Side-chain edits in a nanobody directed against a bacterial glyoxalase family protein

The surface covered by this nanobody was a patch of loops and adjoining strands on a bacterial protein of the glyoxalase family. It combined acidic and basic side chains with several small hydrophobic ones. All structures and effects described here came from computation, and none was measured.

Target sequence: MTKIDHVAMYVEDLEKTRDFFIKYFHATSNEGYHNQTTHFRSYFLSFEGGARLEIMNKRSVVINRLKQEATGYIHIAFSVGNKEKVDALTSLLKKDGYEVVSRPRTTGDGYYESCIVGVEENLIEITE

Starting nanobody sequence: QVQLQESGGGLVQAGGSLRLSCAASGTEVIYRRTGWYRQAPGKEREFVATIFLRGLTSYADSVKGRFTISRDNAKNTVYLQMNSLKPEDTAVYYCAVAKFGGARGAEFYDYWGQGTQVTVSS

Modelled complex:
Amino acid sequence: MTKIDHVAMYVEDLEKTRDFFIKYFHATSNEGYHNQTTHFRSYFLSFEGGARLEIMNKRSVVINRLKQEATGYIHIAFSVGNKEKVDALTSLLKKDGYEVVSRPRTTGDGYYESCIVGVEENLIEITE
Amino acid sequence: QVQLQESGGGLVQAGGSLRLSCAASGTEVIYRRTGWYRQAPGKEREFVATIFLRGLTSYADSVKGRFTISRDNAKNTVYLQMNSLKPEDTAVYYCAVAKFGGARGAEFYDYWGQGTQVTVSS
Repeated sequence: MTKIDHVAMYVEDLEKTRDFFIKYFHATSNEGYHNQTTHFRSYFLSFEGGARLEIMNKRSVVINRLKQEATGYIHIAFSVGNKEKVDALTSLLKKDGYEVVSRPRTTGDGYYESCIVGVEENLIEITE
Repeated sequence: QVQLQESGGGLVQAGGSLRLSCAASGTEVIYRRTGWYRQAPGKEREFVATIFLRGLTSYADSVKGRFTISRDNAKNTVYLQMNSLKPEDTAVYYCAVAKFGGARGAEFYDYWGQGTQVTVSS
């Protein structure tokens, strides 16, 4: 059976990104990897199922300047279990200063979800 | 070093328009989240508008529909177009840049300009 094992992203601040996903999405982090010669560093973040998130940094990373509607991967969506948890997590993120792009609502195709601008301006959907 | 300089303030009658500019120096800020804040005498500094690195914008309810934030990355400049100005918009306007993405709020911005006065007469 084919499934997504993980998705990966470069970030500027590896520890702040790791801590964001631990705090808001209950991630569990491995010990991390550090190549002393190349200065590549990474963590794998695990959740209660599904794919892992790999976050990475090296000296050559550059800031993503593409507009929000550029082609390519656009967001990661997290299933949090139910509508009440979608509402609660969205409200917590808003209270903590993260921008809510779309407040919790049922989409035209029947999904209850919100969308926020998370750590390092990465779009995150929160769905039941 | 990052330096921010606001310009475009002045005296304008109610209903008029002004465009504020925030010119930035320093290559590390050219694409960062930039916000406008304002402070009237005797009041706390309040959020006006933000433009995010990737172009998303957000506004305070009191200015939504009247103010527009935009950015010209080639000129390393952020603009605040202020239309339908009211006396309550009278304040010193500050631009600010956050080096890293994060929570909203003035305390989360790393660099601030000196401010430009906007006065809206009735």

Residues are numbered sequentially along each chain, not by an antibody convention. At the start, the binder's CDR1 placed Y31 against target R65 and paired R32 with target E12. In CDR2, F52, L53 and R54 lay across target I63 to Q68, E99, V117 and E121, while CDR3 reached target E12, G97 and E99. Each variant was made from the working design, the best obtained up to that point, and was compared with it.

With L53->R and L56->I in CDR2 and A103->S in CDR3, predicted binding was stronger. Binder L53 had rested on target I63. Arginine kept its backbone hydrogen bond to target E121, added a salt bridge to that residue, lay against L66 and hydrogen-bonded to the backbones of N64 and E120. Binder I56 settled against target V101, which leucine had only grazed, and the hydroxyl-bearing S103 bonded to the backbone of target D96. Each edit added contacts, so the credit could not be assigned to any one of them. All three entered the working design.

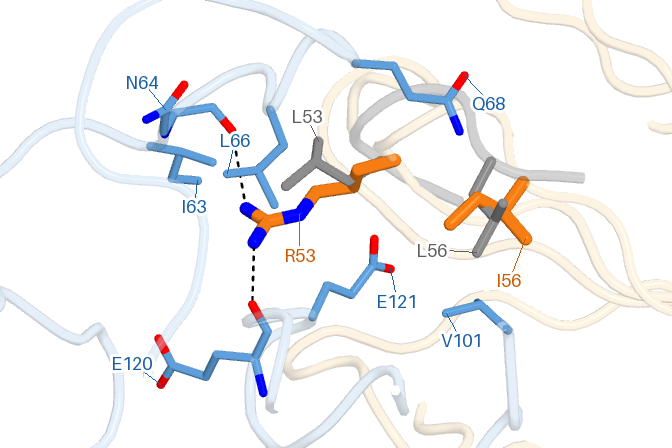
Binder edits L53->R and L56->I, with old side chains in gray, new ones in orange, and target residues including I63, N64, L66, V101 and E121 in blue. Only one of the repeated predictions is pictured each time, with dashes for its possible hydrogen bonds; the text follows the consensus of the predictions, so the two can differ.

The edit R53->Y was computed to be strongly unfavorable. Arginine had linked target N64 and L66 to E120 and E121, but with tyrosine the model could not place the binder reliably. A rigid, uncharged ring was presumably a poor substitute for a flexible, positively charged chain. R53 stayed.

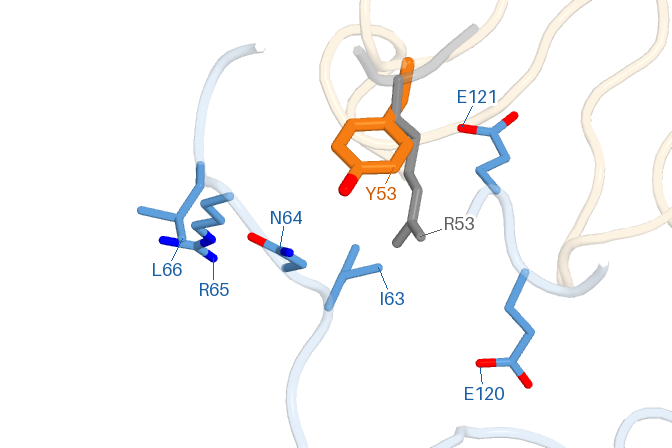
Binder edit R53->Y beside target N64, L66, E120 and E121.

When R53->H was tried, predicted affinity fell sharply, and no dependable arrangement of the complex emerged. Histidine is shorter than arginine and mostly neutral, so it was unlikely to reproduce the salt bridge to target E121. Because the original leucine had supported a bound structure without any charge, ring shape may also have mattered. The edit was discarded.

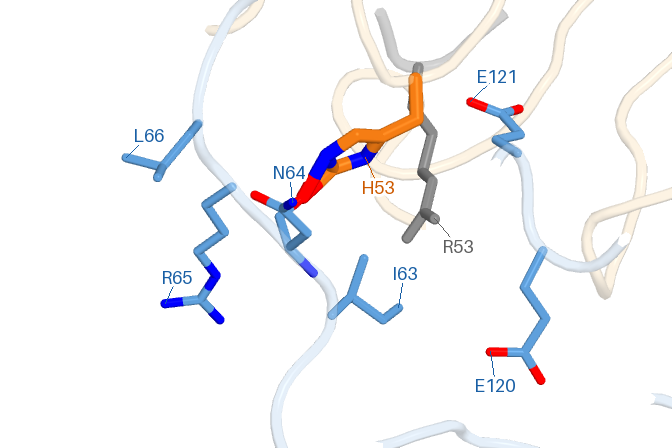
Binder edit R53->H with target N64, L66, E120 and E121.

A variant combining R32->I in CDR1, R54->K in CDR2 and G105->A in CDR3 had weaker predicted binding. Binder R32 had formed a salt bridge with target E12, R54 had touched L66 and L123 and bonded to the backbone of E121, and G105 had made no stable contact. Isoleucine cannot pair with an acid, and lysine offers fewer hydrogen bonds than arginine, but the modelled complex was too uncertain to show which change mattered. None was kept.

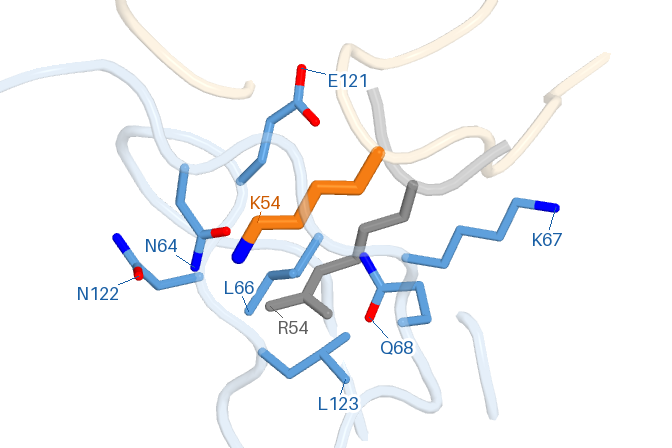
Binder edit R54->K near target L66, E121 and L123.

On its own, G105->N was predicted to boost binding. Where glycine had offered no side chain, asparagine made a hydrogen bond to the backbone of target D96, the residue already engaged by binder S103. A backbone bond from binder G101 to target E120 dropped out of this model, but the new polar contact apparently outweighed it. N105 joined the working design.

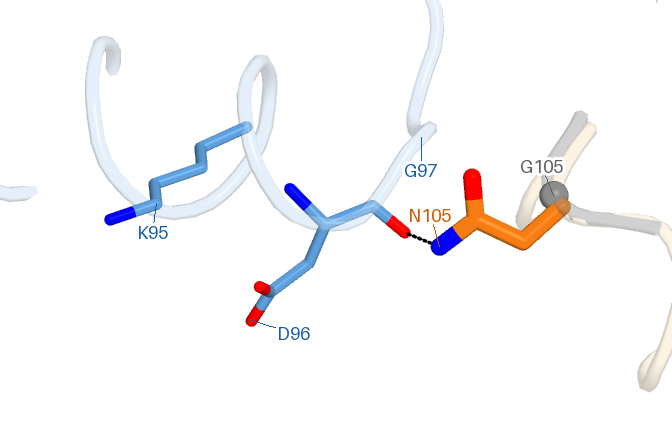
Binder edit G105->N next to target K95, D96 and G97.

The CDR2 edit F52->I was predicted to be helpful. Isoleucine touched the same target residues as phenylalanine, E99, V117 and E121, so the visible differences lay around it. Binder R33 gained a salt bridge to target E99 as S58 lost its hydrogen bond there. Binder R53 also came against target R65, and R54 added a backbone bond to E121. The smaller side chain may have let its neighbors seat more closely, and it was carried forward.

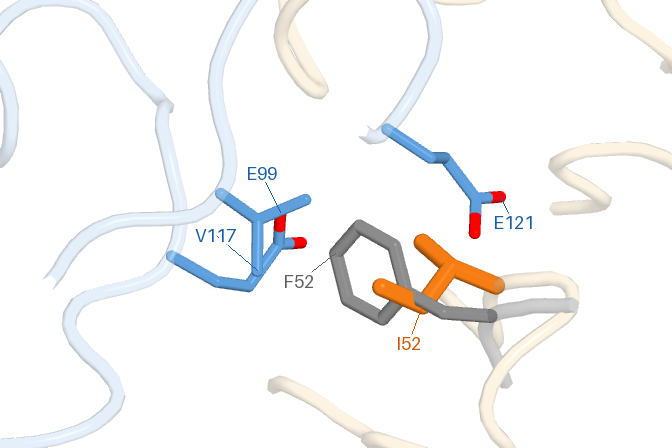
Binder edit F52->I among target E99, V117 and E121.

After I30->D in CDR1 and G101->S in CDR3, predicted affinity rose. Binder I30 had scarcely reached target K67, whereas aspartate lay against that lysine and formed a salt bridge with it. Serine at 101 made the backbone bond to target E120 that glycine could also make, and added close contact with that residue. Binder R54 gained a salt bridge to target E121 as well. Both edits were retained, although their separate effects were unknown.

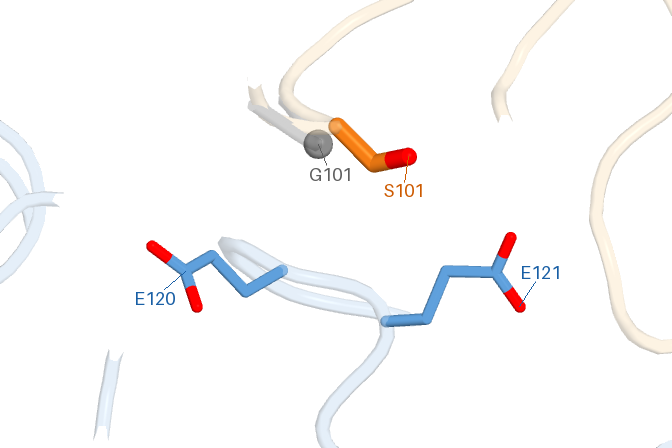
Binder edit G101->S alongside target E120 and E121.

Together, R53->L, S101->G and R104->Y were predicted to diminish binding greatly. Leucine at 53 touched target R65 and K67 but gave up the salt bridge to E121 and the hydrogen bonds to N64 and L66. Glycine at 101 retained only its backbone bond to target E120, while tyrosine at 104, in CDR3, met target G97 just as arginine had. Binder D30 also lost target K67. Position 53 changed the most contacts and was a plausible, though unproven, cause. The working design was unchanged.

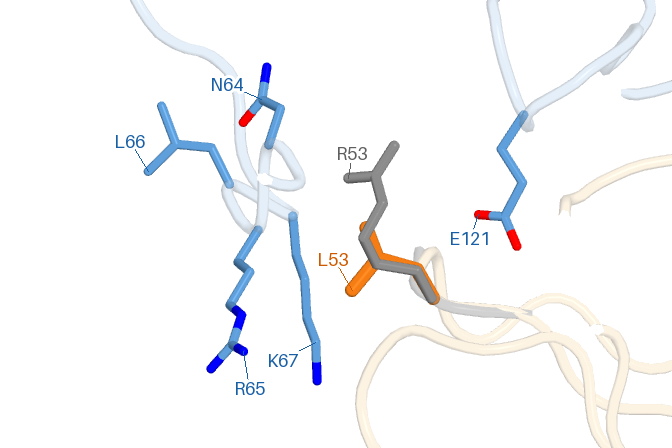
Binder edit R53->L with target N64, R65, L66, K67 and E121.

The edit I52->M was computed to be unfavorable. Methionine covered target V117 and E121 and also touched E99, which isoleucine no longer did in the working design. However, binder R54 lost its salt bridge to target E121, R53 its packing against L66, and D30 its packing against K67. The longer, unbranched chain seemed to unsettle these residues, and I52 remained.

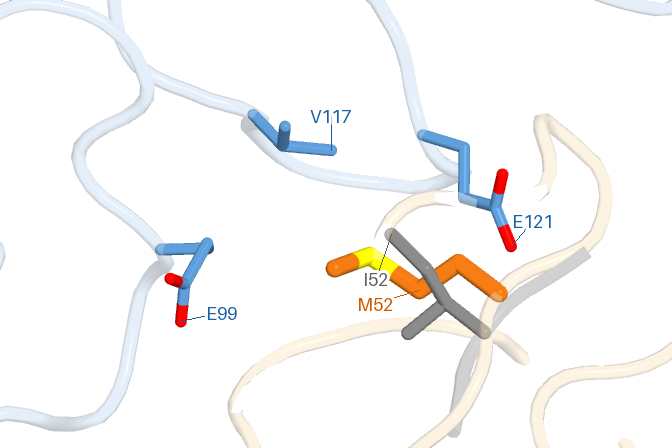
Binder edit I52->M against target E99, V117 and E121.

For R53->M, predicted binding was weaker. Methionine lay against target K67 and E121 and preserved the backbone bond to E121, but the salt bridge and the hydrogen bonds to N64 and L66 disappeared. Since methionine is also long and flexible, this single edit suggested that arginine's charged, hydrogen-bonding tip mattered beyond its reach. Arginine was kept.

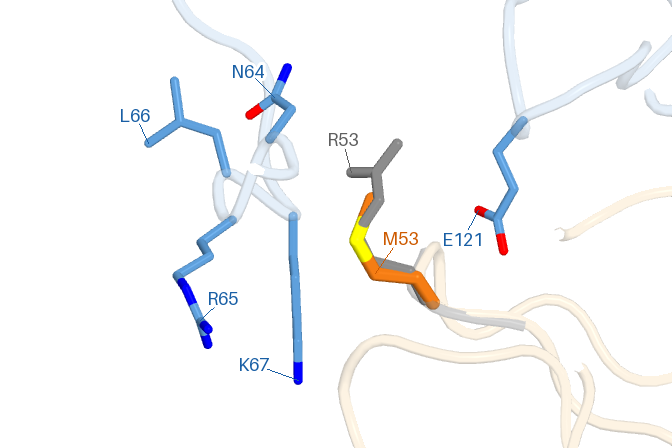
Binder edit R53->M beside target N64, L66, K67 and E121.

In CDR1, R33->H was predicted to be harmful. Arginine had formed a salt bridge with target E99, and the shorter histidine made no lasting contact with the target. Binder S58 recovered its hydrogen bond to E99, but a neutral hydroxyl apparently could not make up for the charge pair. The edit was not adopted.

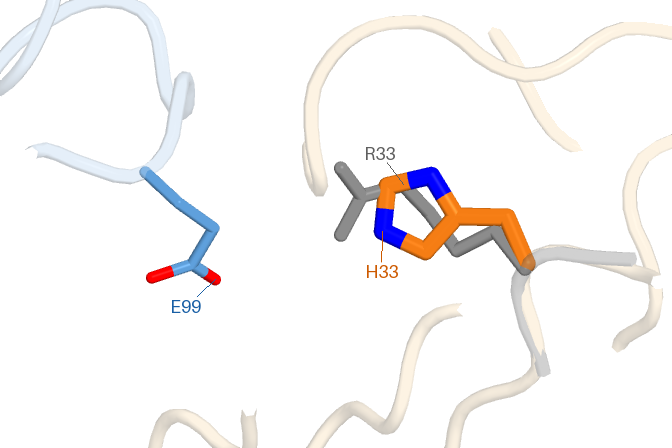
Binder edit R33->H opposite target E99.

With Y31->S, R54->I and S103->N, one in each CDR, predicted affinity fell steeply. The ring of binder Y31 had spanned target I63, R65 and K67, whereas serine reached only I63. Isoleucine at 54 touched target Q68 and L123 but lost all of arginine's bonds to E121. Asparagine at 103 matched the contacts of serine, and binder D30 switched from target K67 to R65. The losses at 31 and 54 were the likelier causes, though they could not be separated. All three edits were dropped.

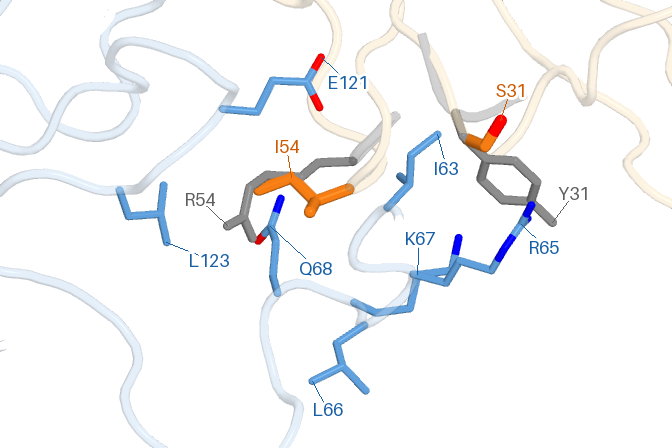
Binder edits R54->I and Y31->S with target I63, R65, K67, Q68, E121 and L123.

The single edit R54->Y was predicted to diminish binding. Tyrosine packed against target K67, E121 and L123 and still hydrogen-bonded to the backbone of E121, but it lacked arginine's salt bridge and the bond from its own backbone to that residue. Binder R53 and S101 made new bonds to E121 without offsetting the loss. A positive charge therefore appeared to suit this acidic spot better than added packing, and R54 was retained.

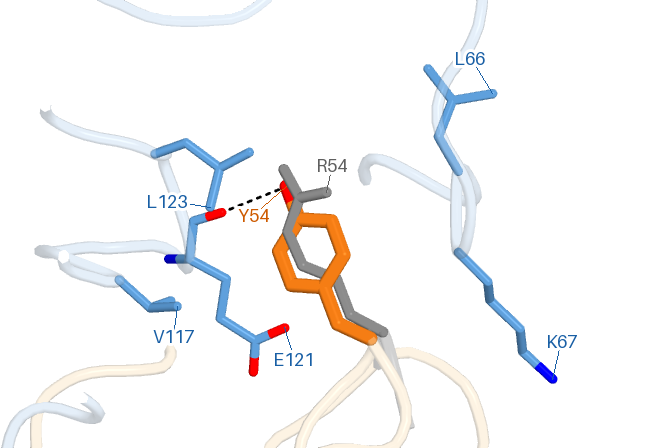
Binder edit R54->Y near target K67, E121 and L123.

The combination of Y31->L, R53->L and R54->I was computed to be highly unfavorable. Leucine at 31 only brushed target R65, in place of tyrosine's broad contact. The hydrophobic residues at 53 and 54 kept their backbone bonds to target E121, but neither could form a salt bridge with it. Binder E28 lost its pairing with target R65, and D30 moved there from K67. Aliphatic side chains seemed ill matched to this charged surface, and the variant was set aside.

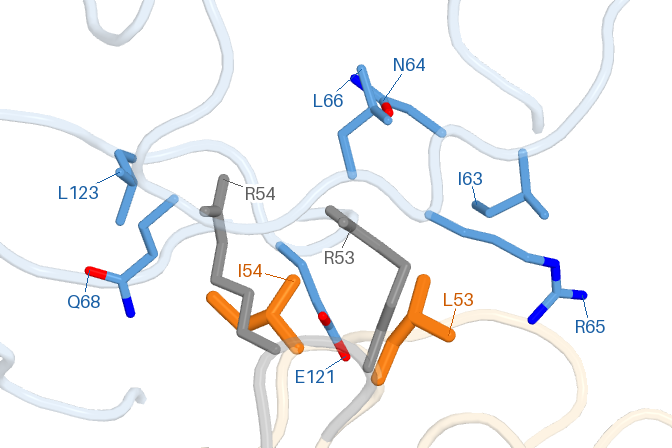
Binder edits R53->L and R54->I with target I63, N64, R65, Q68 and E121.

Under I52->V, predicted binding was weaker. Valine, one carbon smaller, still touched target E121 but no longer reached V117. Binder R54 also lost its salt bridge to target E121 and its bond to that residue's backbone. Since isoleucine had also outperformed phenylalanine and methionine, the site appeared to select for a particular size and shape. I52 stayed in place.

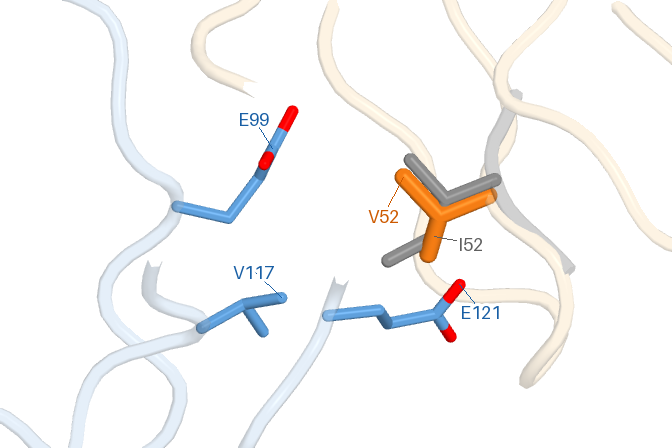
Binder edit I52->V with target E99, V117 and E121.

A variant carrying E28->H in CDR1 with R104->L and D110->P in CDR3 was predicted to be very harmful. Histidine at 28 gave up glutamate's salt bridge to target R65. Leucine at 104 kept the contacts with target G97 and added one with E99, while proline at 110 lost a marginal contact with target K16. The binder shifted on the target, and its D30 and Y31 both left K67. The lost charge pair or a CDR3 backbone constrained by proline could have been responsible. These edits were rejected.

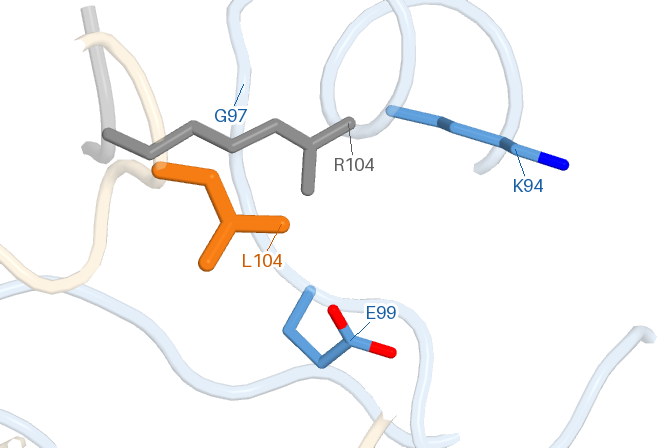
Binder edit R104->L near target K94, G97 and E99.

The best design overall thus carried I30->D, F52->I, L53->R, L56->I, G101->S, A103->S and G105->N. Its predicted binding was much stronger than that of the starting nanobody, and its interface was modelled with confidence.

Final nanobody sequence: QVQLQESGGGLVQAGGSLRLSCAASGTEVDYRRTGWYRQAPGKEREFVATIIRRGITSYADSVKGRFTISRDNAKNTVYLQMNSLKPEDTAVYYCAVAKFSGSRNAEFYDYWGQGTQVTVSS

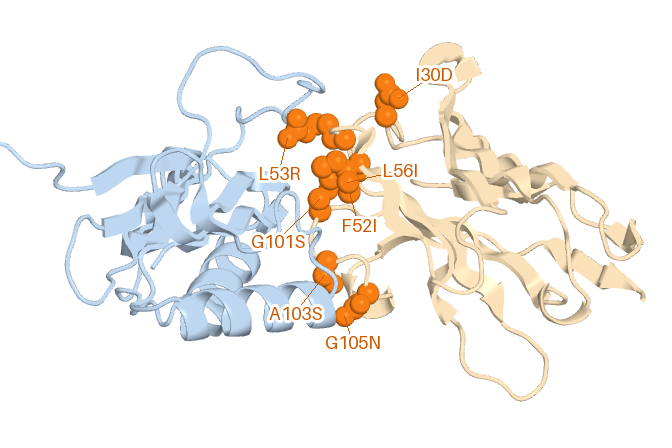
The whole final complex, with the target in pale blue, the binder in pale orange and the side chains that differ from the start as orange spheres.

Taken together, the predictions favored a binder that matched this target's charges. Arginines at binder positions 53 and 54 converged on target E121, with R53 also bonding to the N64 to L66 loop, and an arginine at 33 paired with target E99. Single edits supported all three. Position 52 favored isoleucine against target V117, and position 105 favored asparagine bonded to the backbone of target D96.

Other preferences rested only on combined edits. These were acidic residues at binder positions 28 and 30 facing target R65 and K67, tyrosine at 31 across the same loop, arginine at 32 opposite E12, and serines at 101 and 103 near E120 and D96. The predictions argued against rings at 53, uncharged replacements for the arginines at 33, 53 and 54, and hydrophobic side chains at 52 that were bulkier, longer or shorter than isoleucine.